Q: A histidine, flanked on its helix by leucine and phenylalanine, marks the site where a nanobody meets the ferric uptake regulation protein from Pseudomonadota.

The target sequence is MNTLNIAFPLERSEVVSLLQHFKISPTRQRVEIAEFLFQRPQHLSAEKILDGVTRDGNRVSRATVYNTMGLFSNKGVVREVLIDRERVFYDSNPEVHQHLYNVDTGELTDVYDAEVEMIAEPELPEGLKIIDTDIVYKVTSK

The starting nanobody is DVQLVESGGGLVQPGGSLRLSCAASESISKYPFMAWYRQGPGEQRELVAVIFVTGKANYADSVKGRFTISRDNAKNMVYLLMSNLRPEDTAVYYCNRLNRRPWGQGTQVTVSS

A model of the two together, with the target as the first chain:
């Protein structure tokens, strides 16, 4: 049985602990943004994050959301999923997985496929190591 | 790369108990989540338990109440205490950072009378 959501949602105290673990001062706005992010495993653009936090009744500026997401990404709280220079998603799902990007809808969704053979990692030149691998399948409607 | 070495598996009768251990090659205190997975014969690898850096844990429904995950950040160890084991718990058990490479070799647990 696959239970990928067994750690969510994170309550406020857990969000504060998470930010402190990553050496991020848990200001009110950062906690509000993180609470929204960690309601469930999800992939959100900064625009969707701004919309969601605002819909929850919190006042945050666009600049605060962008700066906070940059900080969260740099510290490793979330992962960036880069579709192109103008399409960046922030993934709060802590489990590594694959993604489908629908070019018609602009939506990013999770794919968990343990039966797909993993793409073999390349032999690397001396002095290099792989620190991360992202697999994104770009799809369109039939 | 953190290397993870699982141990403590073995053959046990139904209703028995085992304690699995996971030794990490570097500090696990920097990883907010650690987890145990298992893979039965012909099955996909499944998440069984996850533990947050604060000690909060959660479990797959199939093991809830029988398994306990813990972590010792000071010793770089993650544990899985398994009790009231059933034949369907037979699997190779893996410690991991939530589906991140590299995977360890795992430790075999076999529940059979």
């Amino acid at each position: 049985m696959n239970t990928l959501n067994i750690a969510f949602p994170l309550e406020r105290s857990e969000v504060v602990s998470l930010l402190q673990h990553f050496k991020i001062s848990p200001t009110r706005q950062r906690v509000e943004i993180a609470e929204f992010l960690f309601q469930r495993p999800q992939h959100l653009s900064a625009e969707k994050i701004l919309d969601g936090v605002t819909r929850d009744g919190n006042r945050v500026s666009r600049a605060t959301v962008y700066n906070t997401m940059g900080l969260f990404s740099n510290k490793g709280v979330v992962r960036e999923v880069l579709i192109d220079r103008e399409r960046v998603f922030y993934d709060s799902n802590p489990e590594v997985h694959q993604h489908l990007y629908n070019v018609d809808t602009g939506e990013l969704t999770d794919v968990y496929d343990a039966e797909v053979e993993m793409i073999a990692e390349p032999e690397l030149p001396e002095g290099l190591k792989i620190i991360d691998t992202d697999i994104v399948y770009k799809v369109t409607s039939k | 790369d953190v290397q993870l070495v699982e141990s403590g598996g073995g053959l046990v009768q139904p209703g028995g108990s085992l304690r699995l251990s996971c030794a990490a090659s570097e500090s696990i205190s920097k990883y907010p989540f650690m987890a145990w997975y298992r893979q039965g014969p012909g099955e996909q690898r499944e998440l069984v338990a996850v533990i947050f850096v604060t000690g909060k844990a959660n479990y797959a429904d199939s093991v809830k109440g029988r398994f306990t995950i813990s972590r010792d950040n000071a010793k770089n160890m993650v544990y899985l205490l398994m009790s009231n084991l059933r034949p369907e718990d037979t699997a190779v058990y893996y410690c991991n950072r939530l589906n991140r490479r590299p995977w360890g070799q795992g430790t075999q647990v076999t529940v059979s009378s």

How are changes judged?

A: Structures and outcomes alike are computed, with each effect reflecting how a predicted interface is rated. Numbering is sequential along each chain. Changed residues are always the nanobody's, and those they touch are the target's. Each candidate is compared with its parent, the best design so far.

Q: What about tyrosine 31 to phenylalanine and phenylalanine 33 to tyrosine in CDR1, valine 53 to glutamate in CDR2, and asparagine 99 to arginine in CDR3?

A: Tyr31 grazes His21, Phe33 rests on Pro94, Val53 meets His21, and Asn99 touches Glu95 and hydrogen-bonds to Val96's backbone. Computed binding goes down. No reliable pose emerges, so the cause is unclear.

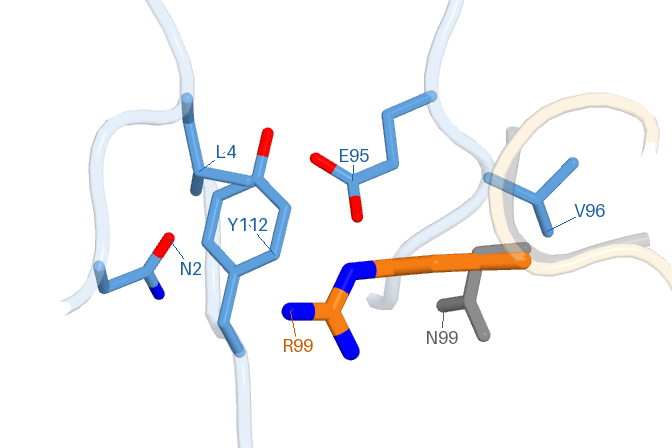
Asparagine 99 to arginine near target Glu95 and Val96, with old side chains gray, new ones orange and the target blue. In every panel, a dashed line is a polar contact in that particular model; the text counts only contacts that most of the models share.

Q: And proline 32 to isoleucine, lysine 56 to arginine and arginine 100 to glutamate?

A: Pro32 touches Phe22, Lys56 forms a salt bridge with Glu14, and Arg100 contacts Pro94 and Val96, near the like-charged Arg79. The modelled interaction gets stronger, making this the parent. The pose shifts: Ile32 reaches Leu18, Phe22 and Val77, Arg56 adds a hydrogen bond to Ala7's backbone, and Glu100 only brushes Val96. Better hydrophobic filling may outweigh polar contacts lost elsewhere.

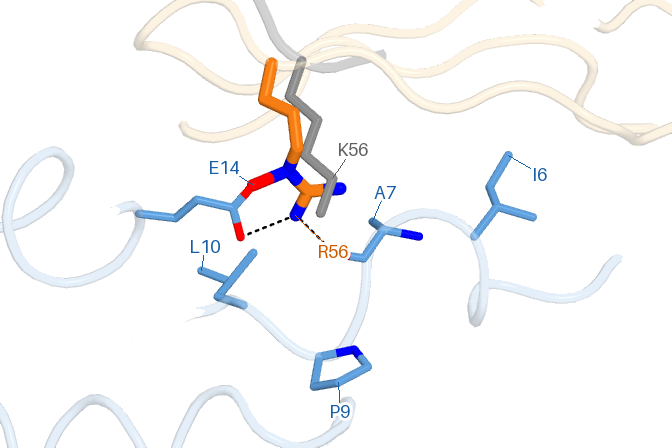
Lysine 56 to arginine near target Ala7 and Glu14.

Q: Phenylalanine 33 to alanine, with leucine 98 to proline?

A: Phe33 now lies against Ala7, Phe8 and Pro94, and Leu98 against Leu4 and Pro94. This candidate scores below the parent and has no dependable pose. Alanine may leave a cavity, and proline may distort CDR3.

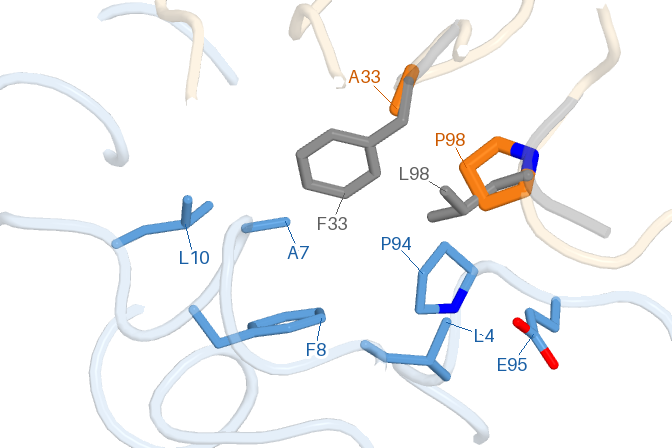
Leucine 98 to proline and phenylalanine 33 to alanine near target Phe8 and Pro94.

Q: Phenylalanine 33 to valine, valine 53 to leucine and tyrosine 59 to arginine?

A: Phe33 has those same neighbors, Val53 touches His21, and Tyr59 skims Ile6. Computed binding drops sharply, with no convincing pose. Losing the aromatic ring is a plausible but unisolated cause.

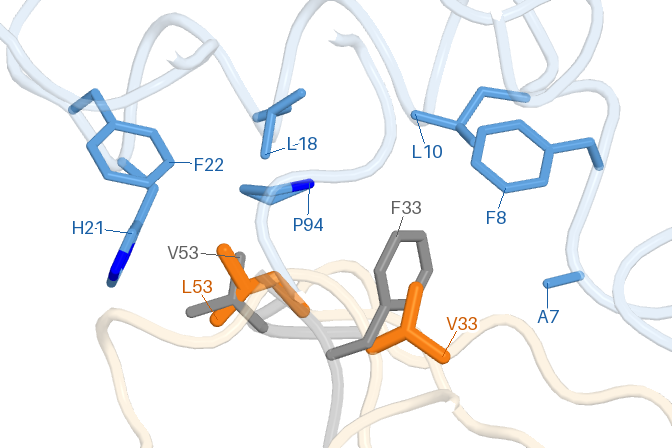
Phenylalanine 33 to valine and valine 53 to leucine near target Phe8 and His21.

Q: What of arginine 56 to lysine, asparagine 58 to serine, leucine 98 to serine and glutamate 100 to arginine?

A: Arg56 engages Ala7 and Glu14, Asn58 hydrogen-bonds to Ile6's backbone, Leu98 touches Leu4 and Pro94, and Glu100 brushes Val96. The candidate scores far above the parent and replaces it. Arg100 pairs with Asp132 and hydrogen-bonds to His97, while Ser98 bonds to Pro94's backbone. Lys56 keeps Glu14, and Ser58 touches Ile6. The smaller serines may allow closer seating, since nanobody Phe33, Leu47 and Val50 all gain contact with Leu4.

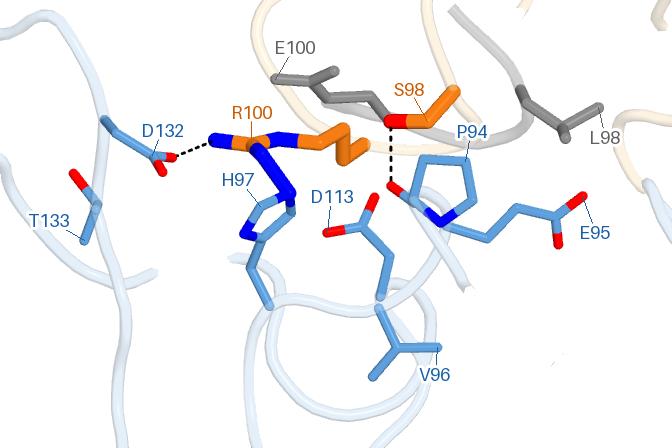
Glutamate 100 to arginine and leucine 98 to serine near target Pro94, His97 and Asp132.

Q: Phenylalanine 52 to leucine, with threonine 54 to isoleucine?

A: In CDR2, Phe52 covers Leu10, Glu14 and Leu18, while Thr54 touches Ser17. The pair is predicted to be beneficial and is carried forward. Leu52 keeps only Leu10, and Ile54 spreads over Glu14, Ser17 and Leu18, apparently taking over the helix face. Nanobody Lys56 gains hydrogen bonds to the Ala7 and Pro9 backbone.

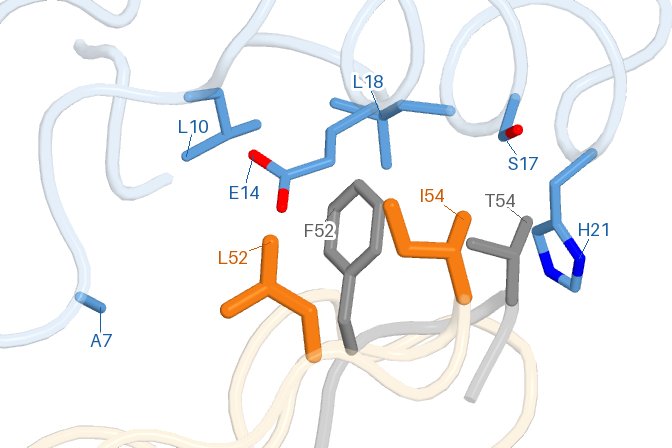
Threonine 54 to isoleucine and phenylalanine 52 to leucine near target Leu10 and Leu18.

Q: Tyrosine 31 to arginine, leucine 52 to lysine and serine 58 to glutamine?

A: Tyr31 rests on Glu95, Leu52 on Leu10, and Ser58 now bonds to Ile6's backbone. The modelled interaction gets weaker. Arg31 pairs with Glu95 and Lys52 with Glu14, but nanobody Lys56 loses its salt bridge and backbone bonds, and Gln58 loses the Ile6 bond. The neighboring lysines probably compete for partners.

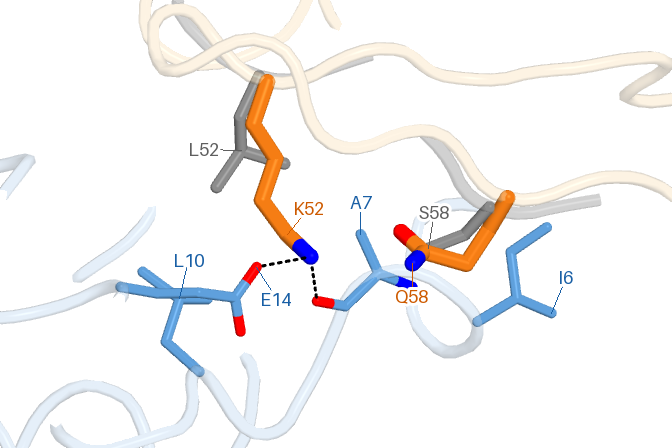
Leucine 52 to lysine and serine 58 to glutamine near target Ile6 and Glu14.

Q: Isoleucine 54 to tryptophan, with serine 58 to asparagine?

A: Ile54 covers Glu14, Ser17 and Leu18, and Ser58 holds Ile6. Computed binding goes down. Trp54 adds Leu10 and Asn58 keeps its hydrogen bond, yet nanobody Lys56 loses its backbone bonds, perhaps displaced by the added bulk.

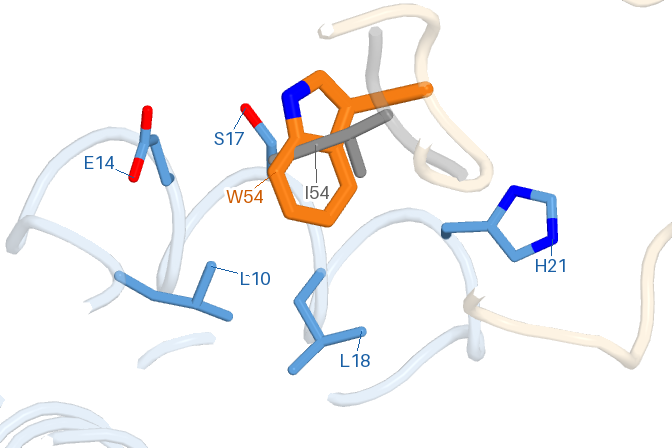
Isoleucine 54 to tryptophan near target Leu10, Glu14 and Leu18.

Q: Isoleucine 32 to proline, with asparagine 99 to glutamine?

A: Ile32 contacts Leu18, Phe22, Val77 and Pro94, and Asn99 touches Tyr112. These changes are predicted to be deleterious. Gln99 keeps Tyr112, but Pro32 loses Leu18 and Val77, which suggests an underfilled pocket.

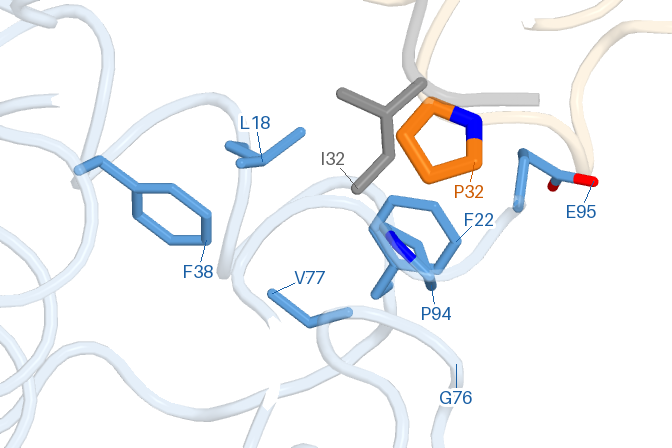
Isoleucine 32 to proline near target Leu18, Phe22 and Val77.

Q: Isoleucine 32 to valine, valine 53 to lysine, isoleucine 54 to glycine and asparagine 99 to serine?

A: Ile32 occupies that pocket, Val53 and Ile54 line the helix bearing His21, and Asn99 meets Tyr112. The candidate scores far below the parent, without a trustworthy pose. Stripping hydrophobic cover from the helix may be responsible.

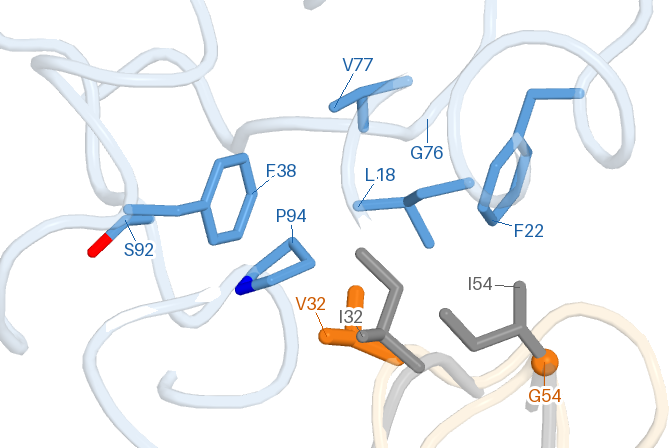
Isoleucine 32 to valine and isoleucine 54 to glycine, with target Leu18 and Phe22.

Q: Isoleucine 32 to valine, with arginine 101 to methionine?

A: Ile32 sits in its pocket, and Arg101 touches Asp113. The pair is predicted to be neutral, so the parent stays. Val32 retains Leu18, Phe22 and Val77, and Met101 touches Met118. Valine seems adequate here, making it an unlikely cause of the previous drop.

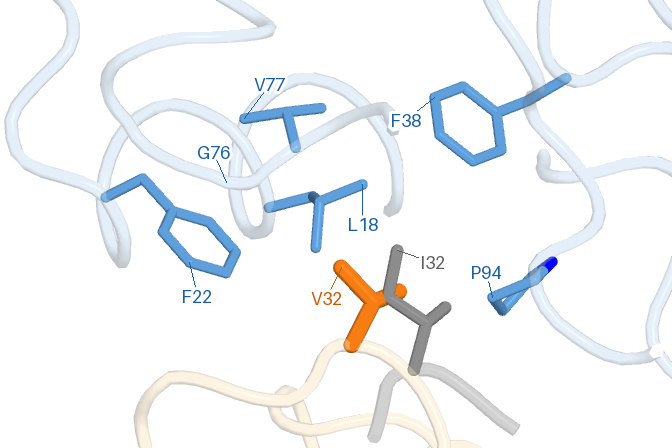
Isoleucine 32 to valine near target Leu18, Phe22 and Val77.

Q: Lysine 56 to arginine, with arginine 101 to glutamate?

A: Lys56 links Ala7, Pro9 and Glu14, and Arg101 lies against Asp113. Computed binding goes up, and this becomes the parent. Arg56 keeps the same partners, Glu101 has no lasting contact, and nanobody Arg100 loses its bond to His97. The contacts do not explain the gain.

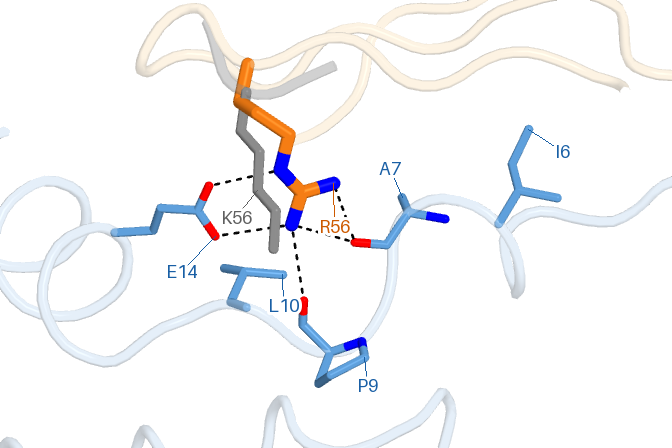
Lysine 56 to arginine near target Ala7, Pro9 and Glu14.

Q: Phenylalanine 33 to proline, with leucine 52 to phenylalanine?

A: Phe33 nestles among Leu4, Ala7, Phe8 and Pro94, and Leu52 touches Leu10. The modelled interaction gets much weaker, and no pose is credible. Earlier parents accommodate Phe52, so suspicion falls mainly on proline replacing the large ring.

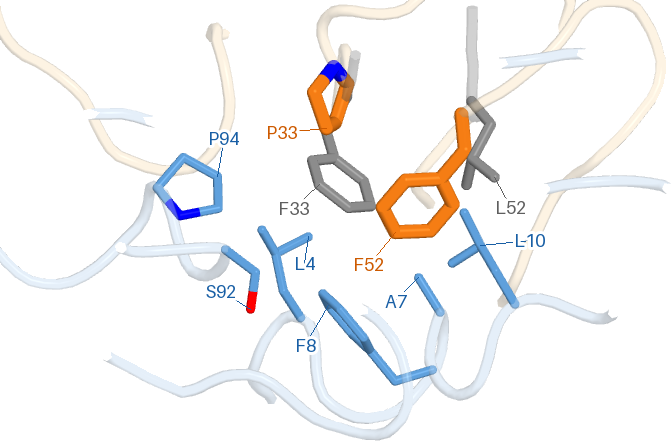
Phenylalanine 33 to proline and leucine 52 to phenylalanine near target Phe8, Leu10 and Pro94.

Q: Serine 29 to asparagine, phenylalanine 33 to tyrosine and tyrosine 59 to leucine?

A: Ser29's backbone bonds to His21, Phe33 fills its niche, and Tyr59 skims Ile6. This scores below the parent. Asn29 keeps the bond and Leu59 remains marginal. Tyr33 bonds to Ser92's backbone but loses Ala7, so its hydroxyl may shift the ring unfavorably.

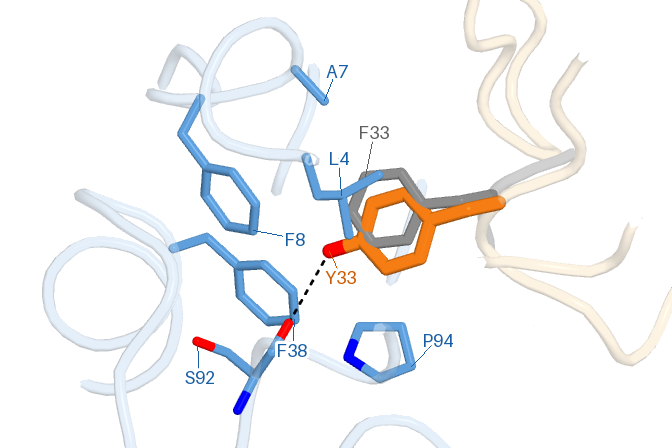
Phenylalanine 33 to tyrosine near target Ala7, Ser92 and Pro94.

Q: Isoleucine 32 to leucine, with serine 58 to glycine?

A: Ile32 now touches Leu18, Phe22, Phe38 and Val77, and Ser58 bonds to Ile6. Computed binding falls steeply. Leu32 misses Phe38 and Val77, Gly58 loses the hydrogen bond, and nanobody Phe33 slips off Leu4 and Ala7. Leucine's different branching and the missing serine hydroxyl could both matter.

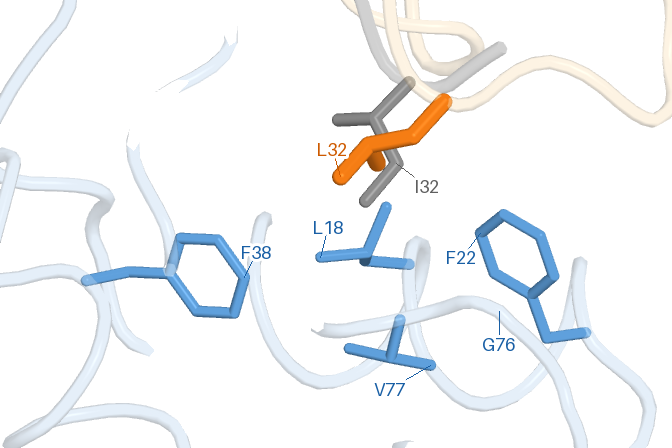
Isoleucine 32 to leucine near target Phe22, Phe38 and Val77.

Q: Isoleucine 54 to tyrosine, with tyrosine 59 to valine?

A: Ile54 spans Glu14, Ser17 and Leu18, while Tyr59 hardly reaches Ile6. The pair is predicted to be strongly deleterious. Val59 stays peripheral, and Tyr54 trades Glu14 and Leu18 for His21, suggesting that its ring cannot sit where isoleucine does.

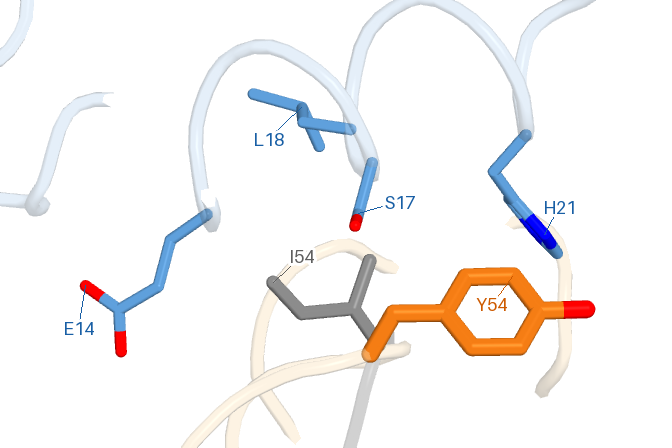
Isoleucine 54 to tyrosine near target Ser17, Leu18 and His21.

Q: Serine 58 to methionine, with arginine 97 to leucine?

A: Ser58 bonds to Ile6's backbone, and Arg97 in CDR3 has no stable target contact. The modelled interaction weakens. Met58 touches Ile6 and Ala7 but gives up the hydrogen bond, a possible cost. Leu97 also lacks contact, though it could alter the loop.

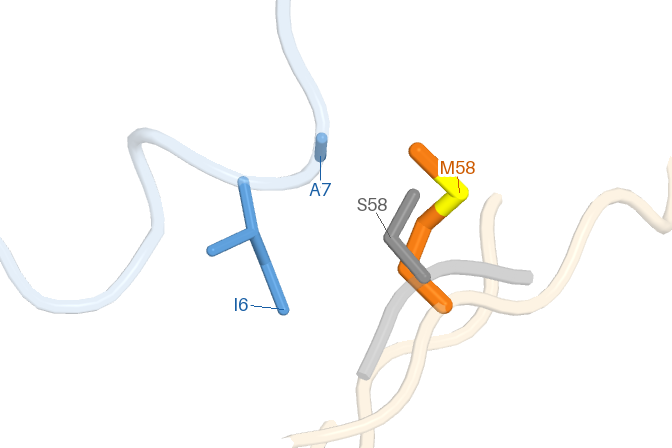
Serine 58 to methionine near target Ile6 and Ala7.

Q: Isoleucine 54 to valine, with serine 98 to leucine?

A: Ile54 covers its stretch of helix, and Ser98 touches Leu4 and Pro94. The candidate scores below the parent. Val54 keeps only Ser17, probably being too short. Leu98 keeps only Leu4 and may crowd nanobody Phe33, which loses that contact.

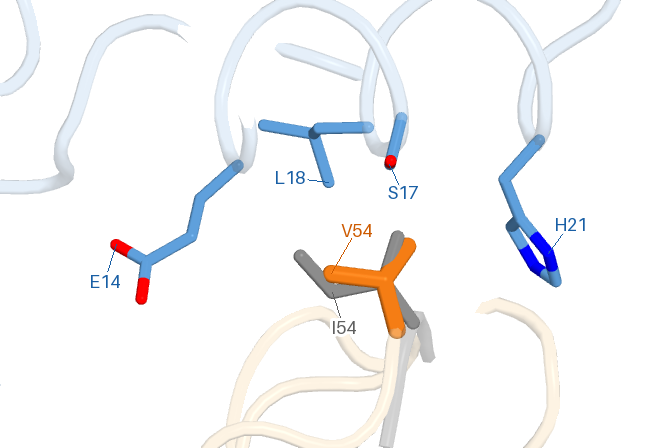
Isoleucine 54 to valine near target Glu14, Ser17 and Leu18.

Q: Which design is best overall?

A: The parent that introduces Arg56 and Glu101 together. It scores far above the start, with a confidently predicted interface, and also carries Ile32, Leu52, Ile54, Ser58 and Ser98.

Its sequence is DVQLVESGGGLVQPGGSLRLSCAASESISKYIFMAWYRQGPGEQRELVAVILVIGRASYADSVKGRFTISRDNAKNMVYLLMSNLRPEDTAVYYCNRSNREPWGQGTQVTVSS

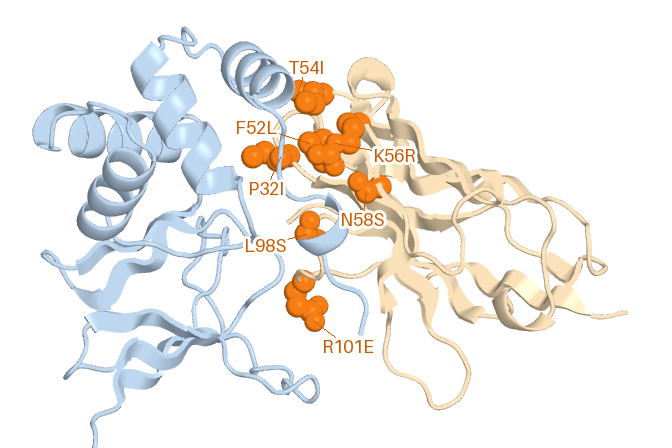
The final complex, with the target pale blue, the nanobody pale orange and side chains differing from the start as orange spheres.

Q: What does this target want from a binder?

A: Changes come in groups, so individual roles are inferred. The predictions favor a hydrophobic center: isoleucine or valine at nanobody position 32 against target Leu18, Phe22 and Val77, and phenylalanine at 33 among Leu4, Ala7, Phe8 and Pro94. In CDR2 they favor Leu52 on Leu10, Val53 on His21, and Ile54 along the helix at Leu18.

Around this center, they favor arginine or lysine at 56 for target Glu14 and the nearby backbone, serine at 58 bonding to Ile6, a small serine at 98, and Arg100 reaching Asp132. They disfavor proline or leucine at 32, replacing the phenylalanine at 33, aromatic or shorter residues at 54, and a competing positive charge at 52.